# Fitting an antibody to an eL8/eL30-family protein

A lone phenylalanine stands out in this site, the only aromatic side chain among its residues. It sits in a helix near the C-terminus of our target, a bacterial ribosomal protein eL8/eL30/eS12/Gadd45 domain-containing protein.

Target sequence: MSREQLRLLGLARRAGAVVVGTEAVRRSLRRGELGVVVLAGDCSRRVEEKVGRLARYRGVPTIVGPEAAELGRILGKGPVGSAGVKRGELARGILQSRSLDFSSTSVEER

Starting antibody Fv: VH: QITLKESGPTLVKPTQTLTLTCTFSGFVMTLPGIFISWIRQPPGKALEWLALINGLDRQFNNPSLKSRLTVTKDTSKNQVVLTMTNMDPVDTATYYCARLGHNGGFGYWGQGTLVTVSS VL: DIQMTQSPSSLSTSVGDRVTITCRASQGIKNVLAWYQQKPGKAPKLLIYEASYLQSGVASRFSGSGSGTDFTFTISSLQPEDVATYFCQQAAGYTVTFGQGTKLEIK

Computed backbone of the complex, before any changes:
């Protein structure tokens, strides 16, 4: 995530639009509630498999954020391995503010 | 804690193939937008990017070296392997593996391994 | 291919001085530019990402600015431990290119 994406994530947290934790994120994915999933840069293989695969299956974009300690600080919590942003303007804003050509989702979604 | 370490031969004869392994820990390679890169630095010279690879199917090679490079991965072993053919004394360099992070920078580097190409 | 031209190639100044180093890209790279410090025998250390944002754990005397093609790296007050080579890196256009470096020394 870029610096702008992290700013938007902080806004989403304050707006009550963020779901935190692996089981809560998986539940929200199954309900179709999320517009984007954020995984910590050091998340475990189990978290990536449980959340990342489900997000791909549901067609919800997944992006990598800072490491769990920093992601937790942004979200006002202890270390966070995975989070989700509810569908809406803030989730779309996070997806639109990408700065790296390498991270294009159109190629990675295949 | 995120770490990377390069391993492989330190001396290679001209025309031989170099094979280097990057072993990493503290993250999973299948994270979208995370890439492992091979980067080299000849003594006293600038860094040169060789390749980027992620845990899915995305790979980007330096166009000037593309015909000589193969990069493979074993995500279950947390390993990325560089193979570089037809080595020449000008390829003498310190070879690094590094992680391209969520912020577009290489925040984590291995210690590097010096590879000397000499008769 | 995107070339990065860095200047000056070397610089010798005094403790407490303001240091300015520039990078120019051969074509627009938006803000996809990083700055690194490298000491002899060590891997590079990331200081600045996205042209202007400080990497976690990096001293606040380091800063960066610019977008497009022209970028500036600044040390507001040089410290003895800042003796190193500094270089920029772009990651736009599906390639990575490094600047040639600026060797910084203290008089």
């Amino acid at each position: 995530m870029s610096r702008e994406q992290l700013r938007l994530l902080g806004l989403a947290r304050r707006a009550g639009a963020v779901v935190v934790g692996t089981e809560a994120v998986r539940r929200s994915l199954r309900r179709g509630e999320l517009g984007v999933v954020v995984l910590a840069g050091d998340c475990s293989r189990r978290v990536e498999e449980k959340v990342g695969r489900l997000a791909r299956y549901r067609g919800v974009p997944t992006i990598v954020g800072p490491e769990a300690a920093e992601l937790g600080r942004i979200l006002g919590k202890g270390p966070v391995g995975s989070a989700g942003v509810k569908r809406g303007e803030l989730a779309r804003g996070i997806l639109q503010s990408r700065s790296l050509d390498f991270s294009s989702t159109s190629v990675e979604e295949r | 804690q995120i770490t990377l370490k390069e391993s492989g031969p330190t001396l290679v004869k001209p025309t031989q193939t170099l094979t280097l392994t990057c072993t990493f820990s503290g993250f999973v390679m299948t994270l979208p937008g995370i890439f492992i890169s091979w980067i080299r630095q000849p003594p006293g010279k600038a860094l040169e990017w060789l390749a980027l690879i992620n845990g899915l199917d995305r790979q980007f090679n330096n166009p000037s070296l593309k015909s000589r490079l193969t990069v493979t991965k074993d995500t279950s072993k947390n390993q990325v392997v560089l193979t570089m053919t037809n080595m020449d004394p000008v390829d003498t360099a310190t070879y690094y593996c590094a992680r391209l992070g969520h912020n577009g920078g290489f925040g984590y580097w291995g210690q590097g391994t010096l590879v000397t190409v000499s008769s | 291919d995107i070339q990065m031209t860095q200047s000056p190639s070397s610089l010798s100044t005094s403790v407490g001085d303001r240091v300015t180093i520039t990078c120019r890209a051969s074509q627009g790279i938006k803000n996809v530019l990083a700055w690194y410090q490298q000491k002899p025998g060590k891997a590079p250390k990331l200081l600045i990402y996205e042209a202007s944002y400080l990497q976690s754990g990096v001293a606040s005397r380091f800063s960066g600015s610019g977008s497009g093609t022209d970028f500036t790296f600044t040390i507001s007050s040089l410290q003895p431990e800042d003796v190193a080579t500094y270089f920029c890196q772009q990651a736009a256009g599906y390639t990575v290119t490094f600047g040639q470096g600026t060797k910084l020394e203290i008089k």

That residue is target Phe102, and both antibody chains, VH and VL, touch it. Numbering runs sequentially along each chain, without an antibody scheme. Every structure here is a computed model, so read each effect on binding as a prediction.

## Candidate 1

Q: In CDR-H2, VH Arg58 hydrogen-bonds to the backbone of target Phe102 and Ser104. Does the VH p.Arg58Lys variant hold the target more tightly?

A: Seemingly not; its predicted grip stays similar, and we keep the start. Lysine finds no steady partner. Elsewhere CDR-H1 loses some packing, while VH Arg99 gains a salt bridge to target Glu67, which may offset the losses.

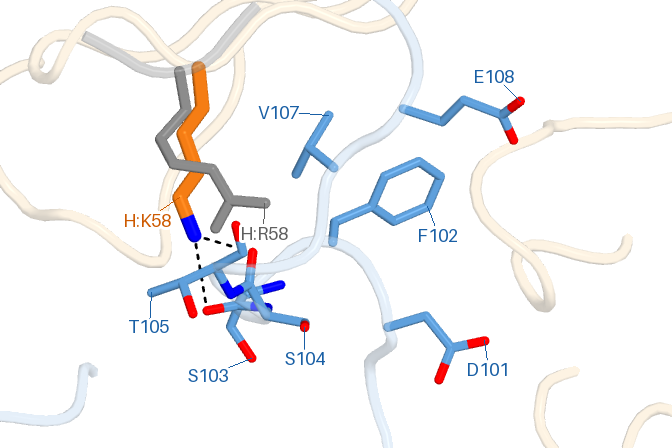
VH p.Arg58Lys, with the old side chain gray, the new one orange, and target residues including Phe102 and Ser104 blue. These views use one predicted model apiece and draw its polar contacts as dashes; some don't hold up in repeat predictions, and the text doesn't count them.

## Candidate 2

Q: VH Leu52 in CDR-H2 rests against target Phe102, and VH Gly101 in CDR-H3 grazes target Leu100. Does VH p.Leu52Tyr + p.Gly101Glu affect binding?

A: It seems to: predicted binding weakens greatly, and we drop the pair. No reliable bound arrangement emerges. Tyrosine may crowd the target's ring, but this candidate cannot separate the swaps.

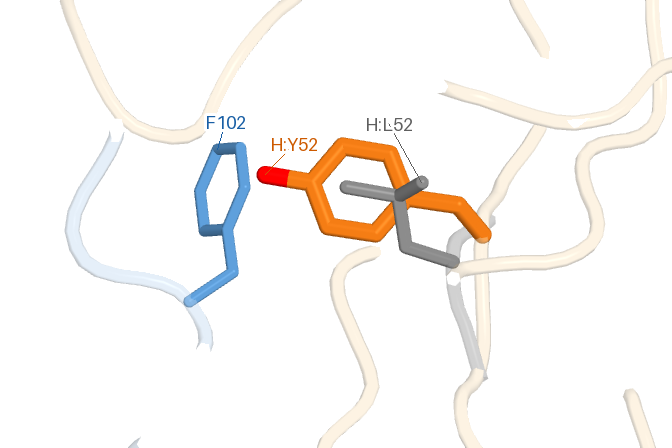
VH p.Leu52Tyr beside target Phe102.

## Candidate 3

Q: VL Tyr94 in CDR-L3 lies against target Asp101 and Phe102. What consequence does VL p.Tyr94Phe have?

A: Essentially none; predicted binding is unchanged, so tyrosine stays. Phenylalanine keeps both contacts, suggesting that the hydroxyl adds little. VL Lys30 also comes near the like-charged target Arg98.

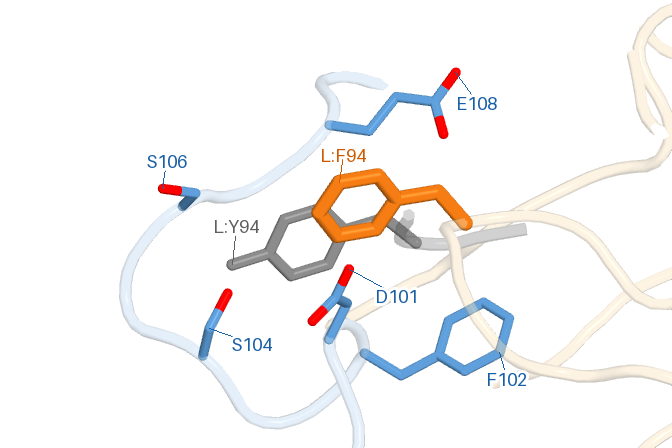
VL p.Tyr94Phe with target Asp101 and Phe102.

## Candidate 4

Q: VH Leu52 meets the side of target Phe102, while VH Arg58 bonds to its backbone. Is VH p.Leu52Phe + p.Arg58Ser likely to gain or lose affinity?

A: It is predicted to lose a great deal, and the start remains our reference. The model cannot place the antibody with confidence. A bulkier ring may fit poorly, or serine may be too short to reach the target.

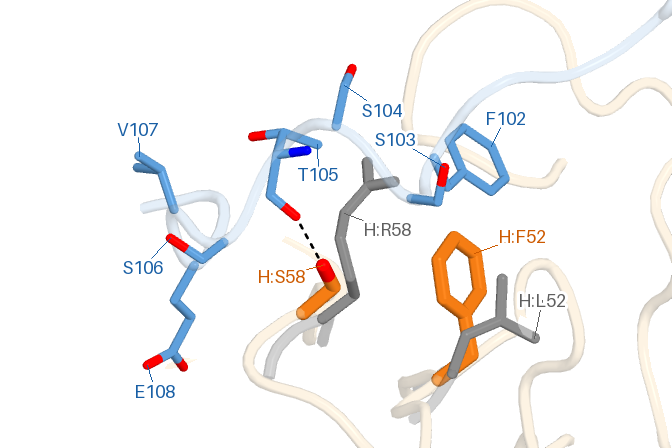
VH p.Leu52Phe + p.Arg58Ser along target Phe102 through Glu108.

## Candidate 5

Q: VH Phe35 in CDR-H1 touches target Phe102, whereas VH Gln59 in CDR-H2 has no lasting target contact. Which way does affinity move with VH p.Phe35Leu + p.Gln59Lys?

A: Upward, in the prediction, making this the best design so far. Leucine still meets target Phe102, and lysine finds no steady partner. The antibody shifts: VH Pro32 leaves target Thr62 for Ser103 and Thr105, VH Leu31 picks up that Thr62, and VL Tyr94 leaves target Phe102. The smaller leucine may let the surfaces settle together, though the credit belongs to the pair.

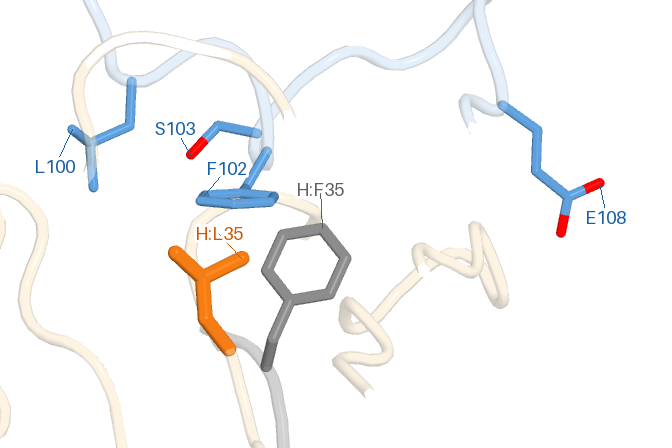
VH p.Phe35Leu near target Leu100, Phe102 and Ser103.

## Candidate 6

Q: VH Leu52 still contacts target Phe102, and VL Ala92 in CDR-L3 brushes target Asp101. Should we expect VH p.Leu52Pro + VL p.Ala92Val to boost binding?

A: No, expect a steep decline; neither swap is kept. Neither new residue holds a target contact. The CDR-H1 contacts just gained disappear, and VH Pro32 meets target Val64 instead. Proline may both strip packing from target Phe102 and distort the antibody backbone, though valine could share the blame.

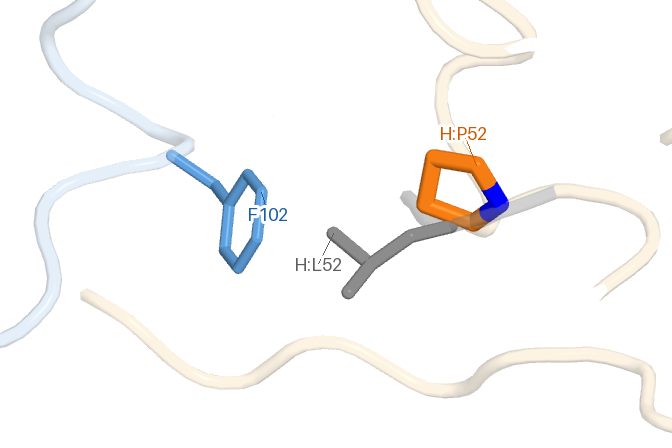
VH p.Leu52Pro beside target Phe102.

## Candidate 7

Q: VH Arg58 now bonds to the backbone of target Thr105. VL Glu50 in CDR-L2 touches target Ser2 and hydrogen-bonds to the backbone of target Arg3. Does VH p.Arg58Leu + VL p.Glu50Leu hold on more tightly?

A: Seemingly not; the predicted grip loosens sharply, and we discard it. There is no trustworthy model of its contacts, but leucine side chains cannot make either hydrogen bond, a plausible cost.

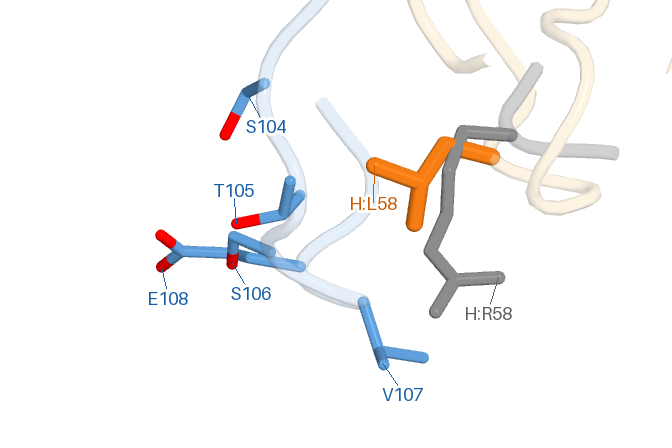
VH p.Arg58Leu along target Ser104 through Glu108.

## Candidate 8

Q: VH Phe60 in CDR-H2 leans on target Phe102, and VH Tyr108 in CDR-H3 hydrogen-bonds to target Glu67. Does VH p.Phe60Ser + p.Tyr108Leu affect binding?

A: It seems to: computed binding is far weaker, so both rings stay. The antibody's placement becomes uncertain. Removing aromatic packing in one patch and a hydrogen-bond donor in another may be too much together.

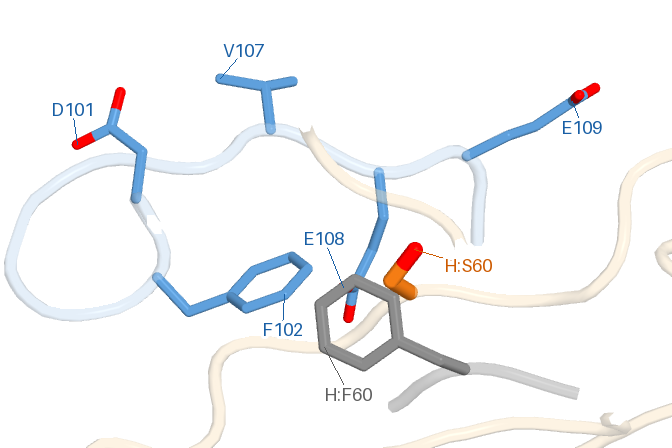
VH p.Phe60Ser near target Asp101 and Phe102.

## Candidate 9

Q: VH Phe27 in CDR-H1 skims target Gly41, Asp42 and Cys43, while VH Arg58 bonds to target Thr105. What follows from VH p.Phe27Arg + p.Arg58Tyr?

A: Predicted binding becomes much weaker, and we pass over it. Without a dependable complex, contacts cannot explain why. The phenylalanine might support its own loop, or tyrosine might be a poor substitute for flexible arginine.

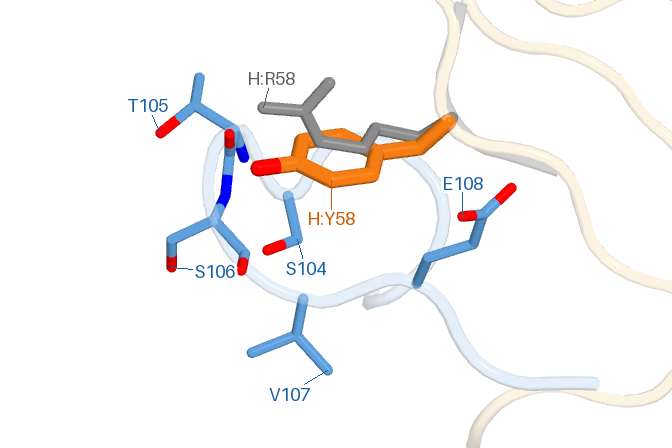
VH p.Arg58Tyr, overlaid on the earlier design's pose, near target Ser104 through Glu108.

## Candidate 10

Q: VH Leu56 in CDR-H2 presses against target Thr105, and VH Gly101 grazes target Leu100. Is VH p.Leu56Ala + p.Gly101Glu likely to gain or lose affinity?

A: It is predicted to gain, and becomes the best design so far. Both new residues touch those partners only lightly, but VH Arg58 adds packing with target Ser106, and VH Tyr108 with target Glu67. The benefit may therefore be indirect. Since glutamate is tolerated here, suspicion in candidate 2 falls more on tyrosine, although the background differs.

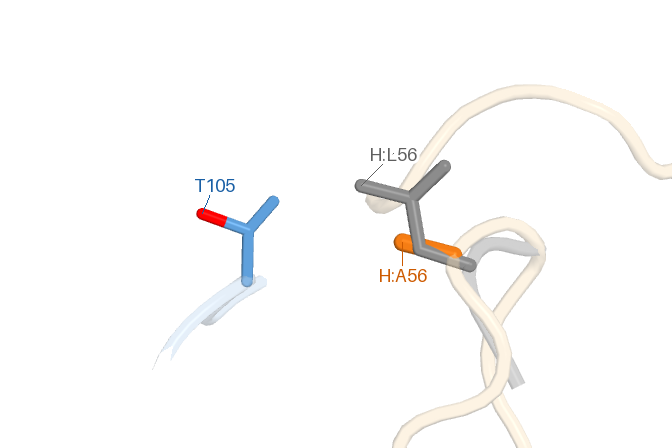
VH p.Leu56Ala beside target Thr105.

## Candidate 11

Q: VH Arg58 now lies along target Thr105 and Ser106, hydrogen-bonding to target Ser104 and the Ser106 backbone. Which way does affinity move with VH p.Arg58Lys in this setting?

A: Nowhere much; predicted affinity stays put, and arginine remains. Lysine merely brushes target Ser104. Those hydrogen bonds apparently contribute little overall, perhaps because water can satisfy the same groups.

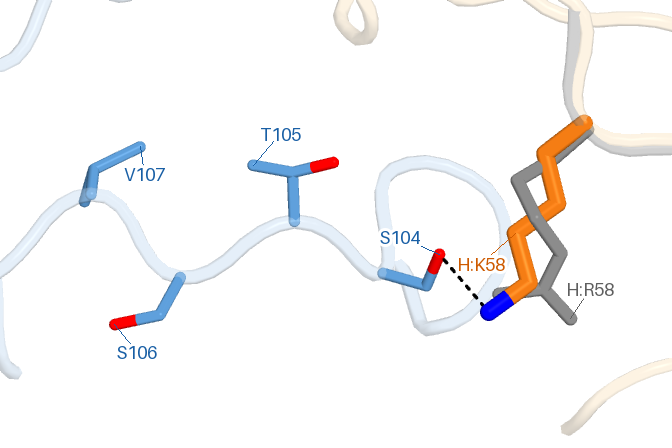
VH p.Arg58Lys along target Ser104 through Val107.

## Candidate 12

Q: VL Glu50 engages target Ser2 and Arg3, and VL Thr95 in CDR-L3 just reaches target Phe102. Should we expect a boost from VL p.Glu50Trp + p.Thr95Trp?

A: No, expect a large decline; we keep neither. The model yields no convincing complex. Two tryptophans may be too bulky, and replacing glutamate also removes a hydrogen-bond acceptor.

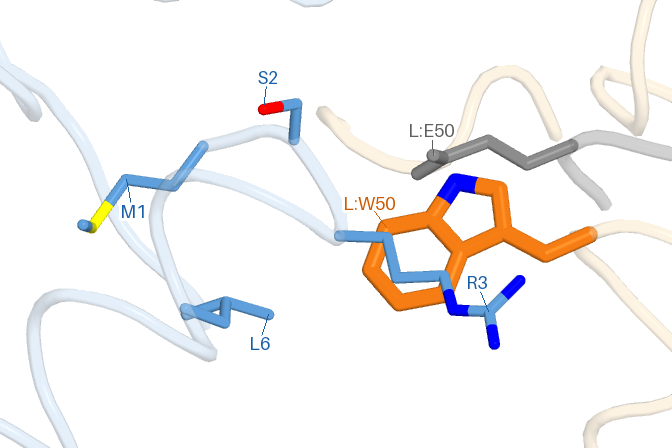
VL p.Glu50Trp with target Met1, Ser2, Arg3 and Leu6.

## Candidate 13

Q: In CDR-H1, VH Thr30 hydrogen-bonds to target Glu48, and VH Pro32 sits against target Ser103 and Thr105. Does VH p.Thr30Leu + p.Pro32Ser grip more tightly?

A: Seemingly not; the modelled grip is similar, and we leave both swaps behind. Leucine packs against target Glu48, while serine touches target Ser103 and bonds to its backbone. One hydrogen bond goes and another arrives, possibly an even trade.

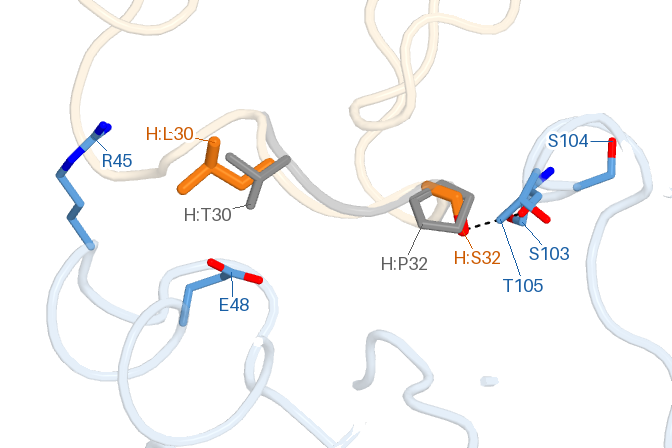
VH p.Thr30Leu + p.Pro32Ser with target Glu48, Ser103 and Thr105.

## Candidate 14

Q: VH His102 in CDR-H3 contacts target Met1 and Val64. Does VH p.His102Gly affect binding?

A: It seems to: predicted binding improves greatly, giving the best design so far. The glycine backbone hydrogen-bonds to target Ser99. This swap comes alone, so it earns the credit. Removing the side chain probably gives the loop room or flexibility to make that bond.

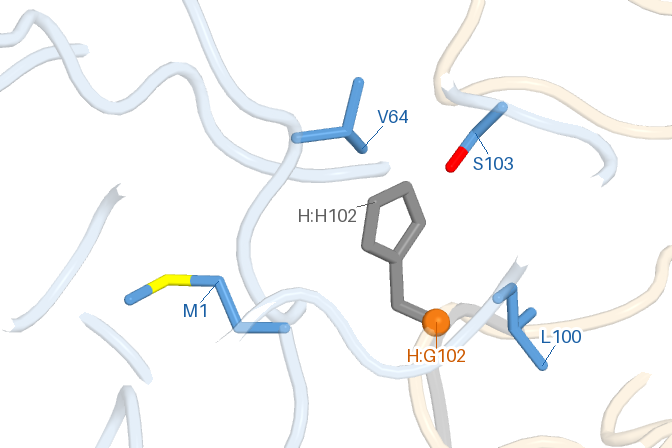
VH p.His102Gly among target Met1, Val64, Leu100 and Ser103.

## Candidate 15

Q: VH Leu31 in CDR-H1 nestles against Leu39, Thr62 and Val64 on the target's strands. What consequence does VH p.Leu31Lys have?

A: Predicted binding becomes weaker, so leucine stays. Lysine still touches target Val64 and forms a salt bridge with target Glu48, but also approaches the positive target Arg56. Repulsion and lost hydrophobic packing probably outweigh the bridge.

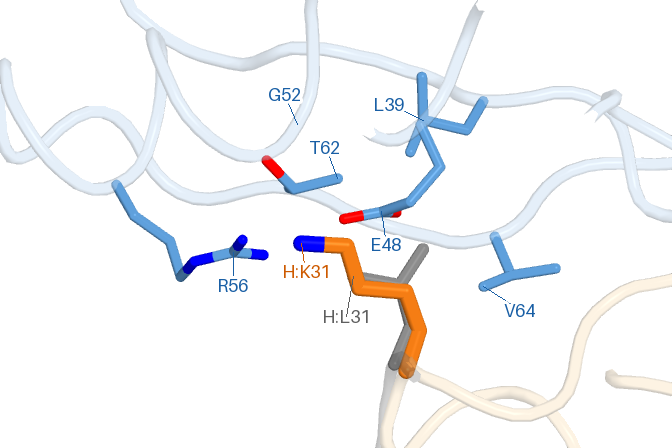
VH p.Leu31Lys among target Leu39, Glu48, Arg56, Thr62 and Val64.

## Candidate 16

Q: VH Gly102 bonds to target Ser99, and VL Ala91 in CDR-L3 lightly touches target Leu100 and Phe102. Is VH p.Gly102Lys + VL p.Ala91Gly likely to gain or lose affinity?

A: It is predicted to lose heavily, and we set it aside. The bound arrangement is unresolved. Lysine may obstruct the close approach that glycine allows, as histidine perhaps does, though the VL swap could also matter.

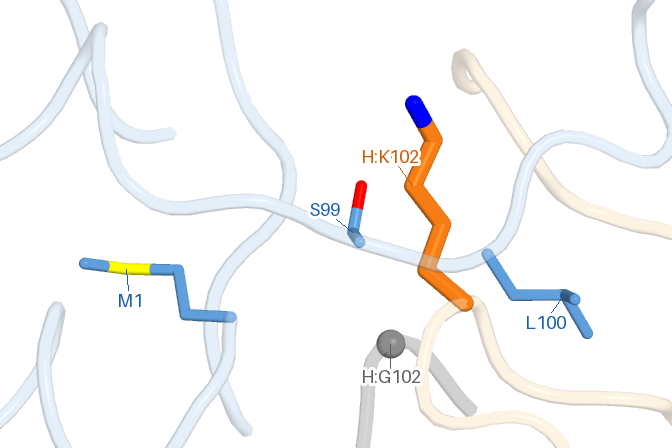
VH p.Gly102Lys near target Met1, Ser99 and Leu100.

## Candidate 17

Q: VH Leu35 contacts target Phe102, while VL Glu50 holds target Ser2 and Arg3. Which way does affinity move with VH p.Leu35Ser + VL p.Glu50Val?

A: Sharply downward, by prediction, and neither swap is retained. No credible pose is available to inspect. Serine would offer the target's ring less nonpolar surface, and valine cannot reproduce glutamate's hydrogen bond; either loss could contribute.

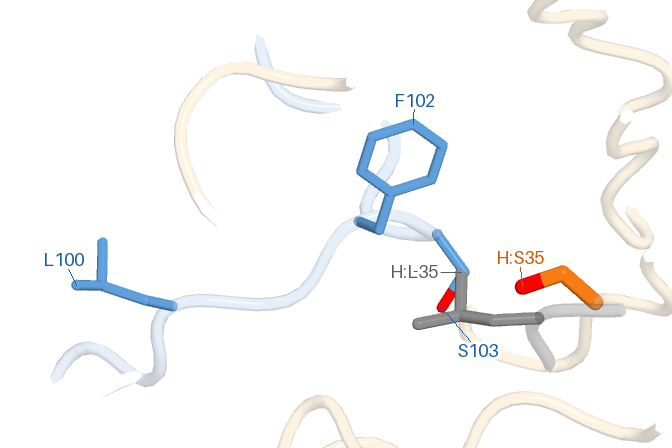
VH p.Leu35Ser near target Leu100, Phe102 and Ser103.

## What this target wants

Candidate 14 is the overall best, with far better predicted binding than the start. It carries VH p.Phe35Leu + p.Leu56Ala + p.Gln59Lys + p.Gly101Glu + p.His102Gly, with VL unchanged, and its interface is modelled with confidence.

Final sequence: VH: QITLKESGPTLVKPTQTLTLTCTFSGFVMTLPGILISWIRQPPGKALEWLALINGADRKFNNPSLKSRLTVTKDTSKNQVVLTMTNMDPVDTATYYCARLEGNGGFGYWGQGTLVTVSS VL: DIQMTQSPSSLSTSVGDRVTITCRASQGIKNVLAWYQQKPGKAPKLLIYEASYLQSGVASRFSGSGSGTDFTFTISSLQPEDVATYFCQQAAGYTVTFGQGTKLEIK

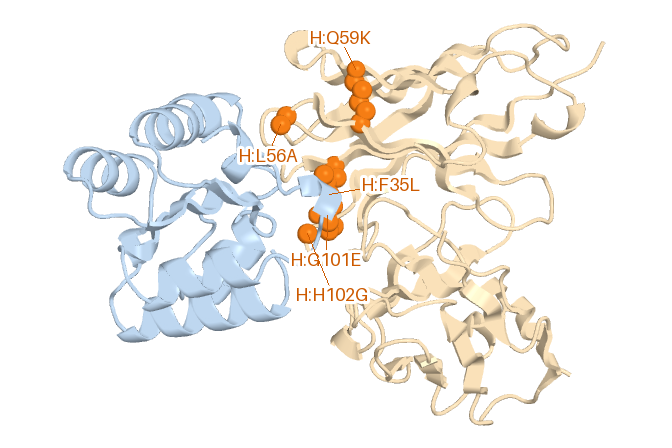
The whole final complex, with the target pale blue, the antibody pale orange, and side chains that differ from the start as orange spheres.

The predictions favor a hydrophobic pocket around target Phe102, built from VH Leu35, Trp49, Leu52, Phe60 and Leu100 with VL Val96. Leucine appears to suit VH positions 35 and 52, though that evidence comes from paired swaps. A second nonpolar patch, VH Leu31 and Ile34, covers the target's strands, and glycine at VH position 102 offers its backbone to target Ser99.

Polar contacts complete the modelled interface. VL Glu50 bonds to the backbone of target Arg3, VH Arg99 and Tyr108 engage target Glu67, and the VH framework residues Thr75 and Asn78 bond to target Arg45. At VH position 58, arginine and lysine serve about equally.

The predictions argue against lysine at VH position 31 and bulk at VH position 102. More tentatively, because those swaps never come alone, they disfavor rings or proline at VH position 52, serine in the hydrophobic pocket, uncharged residues at VH position 58, and hydrophobic replacements for VL Glu50.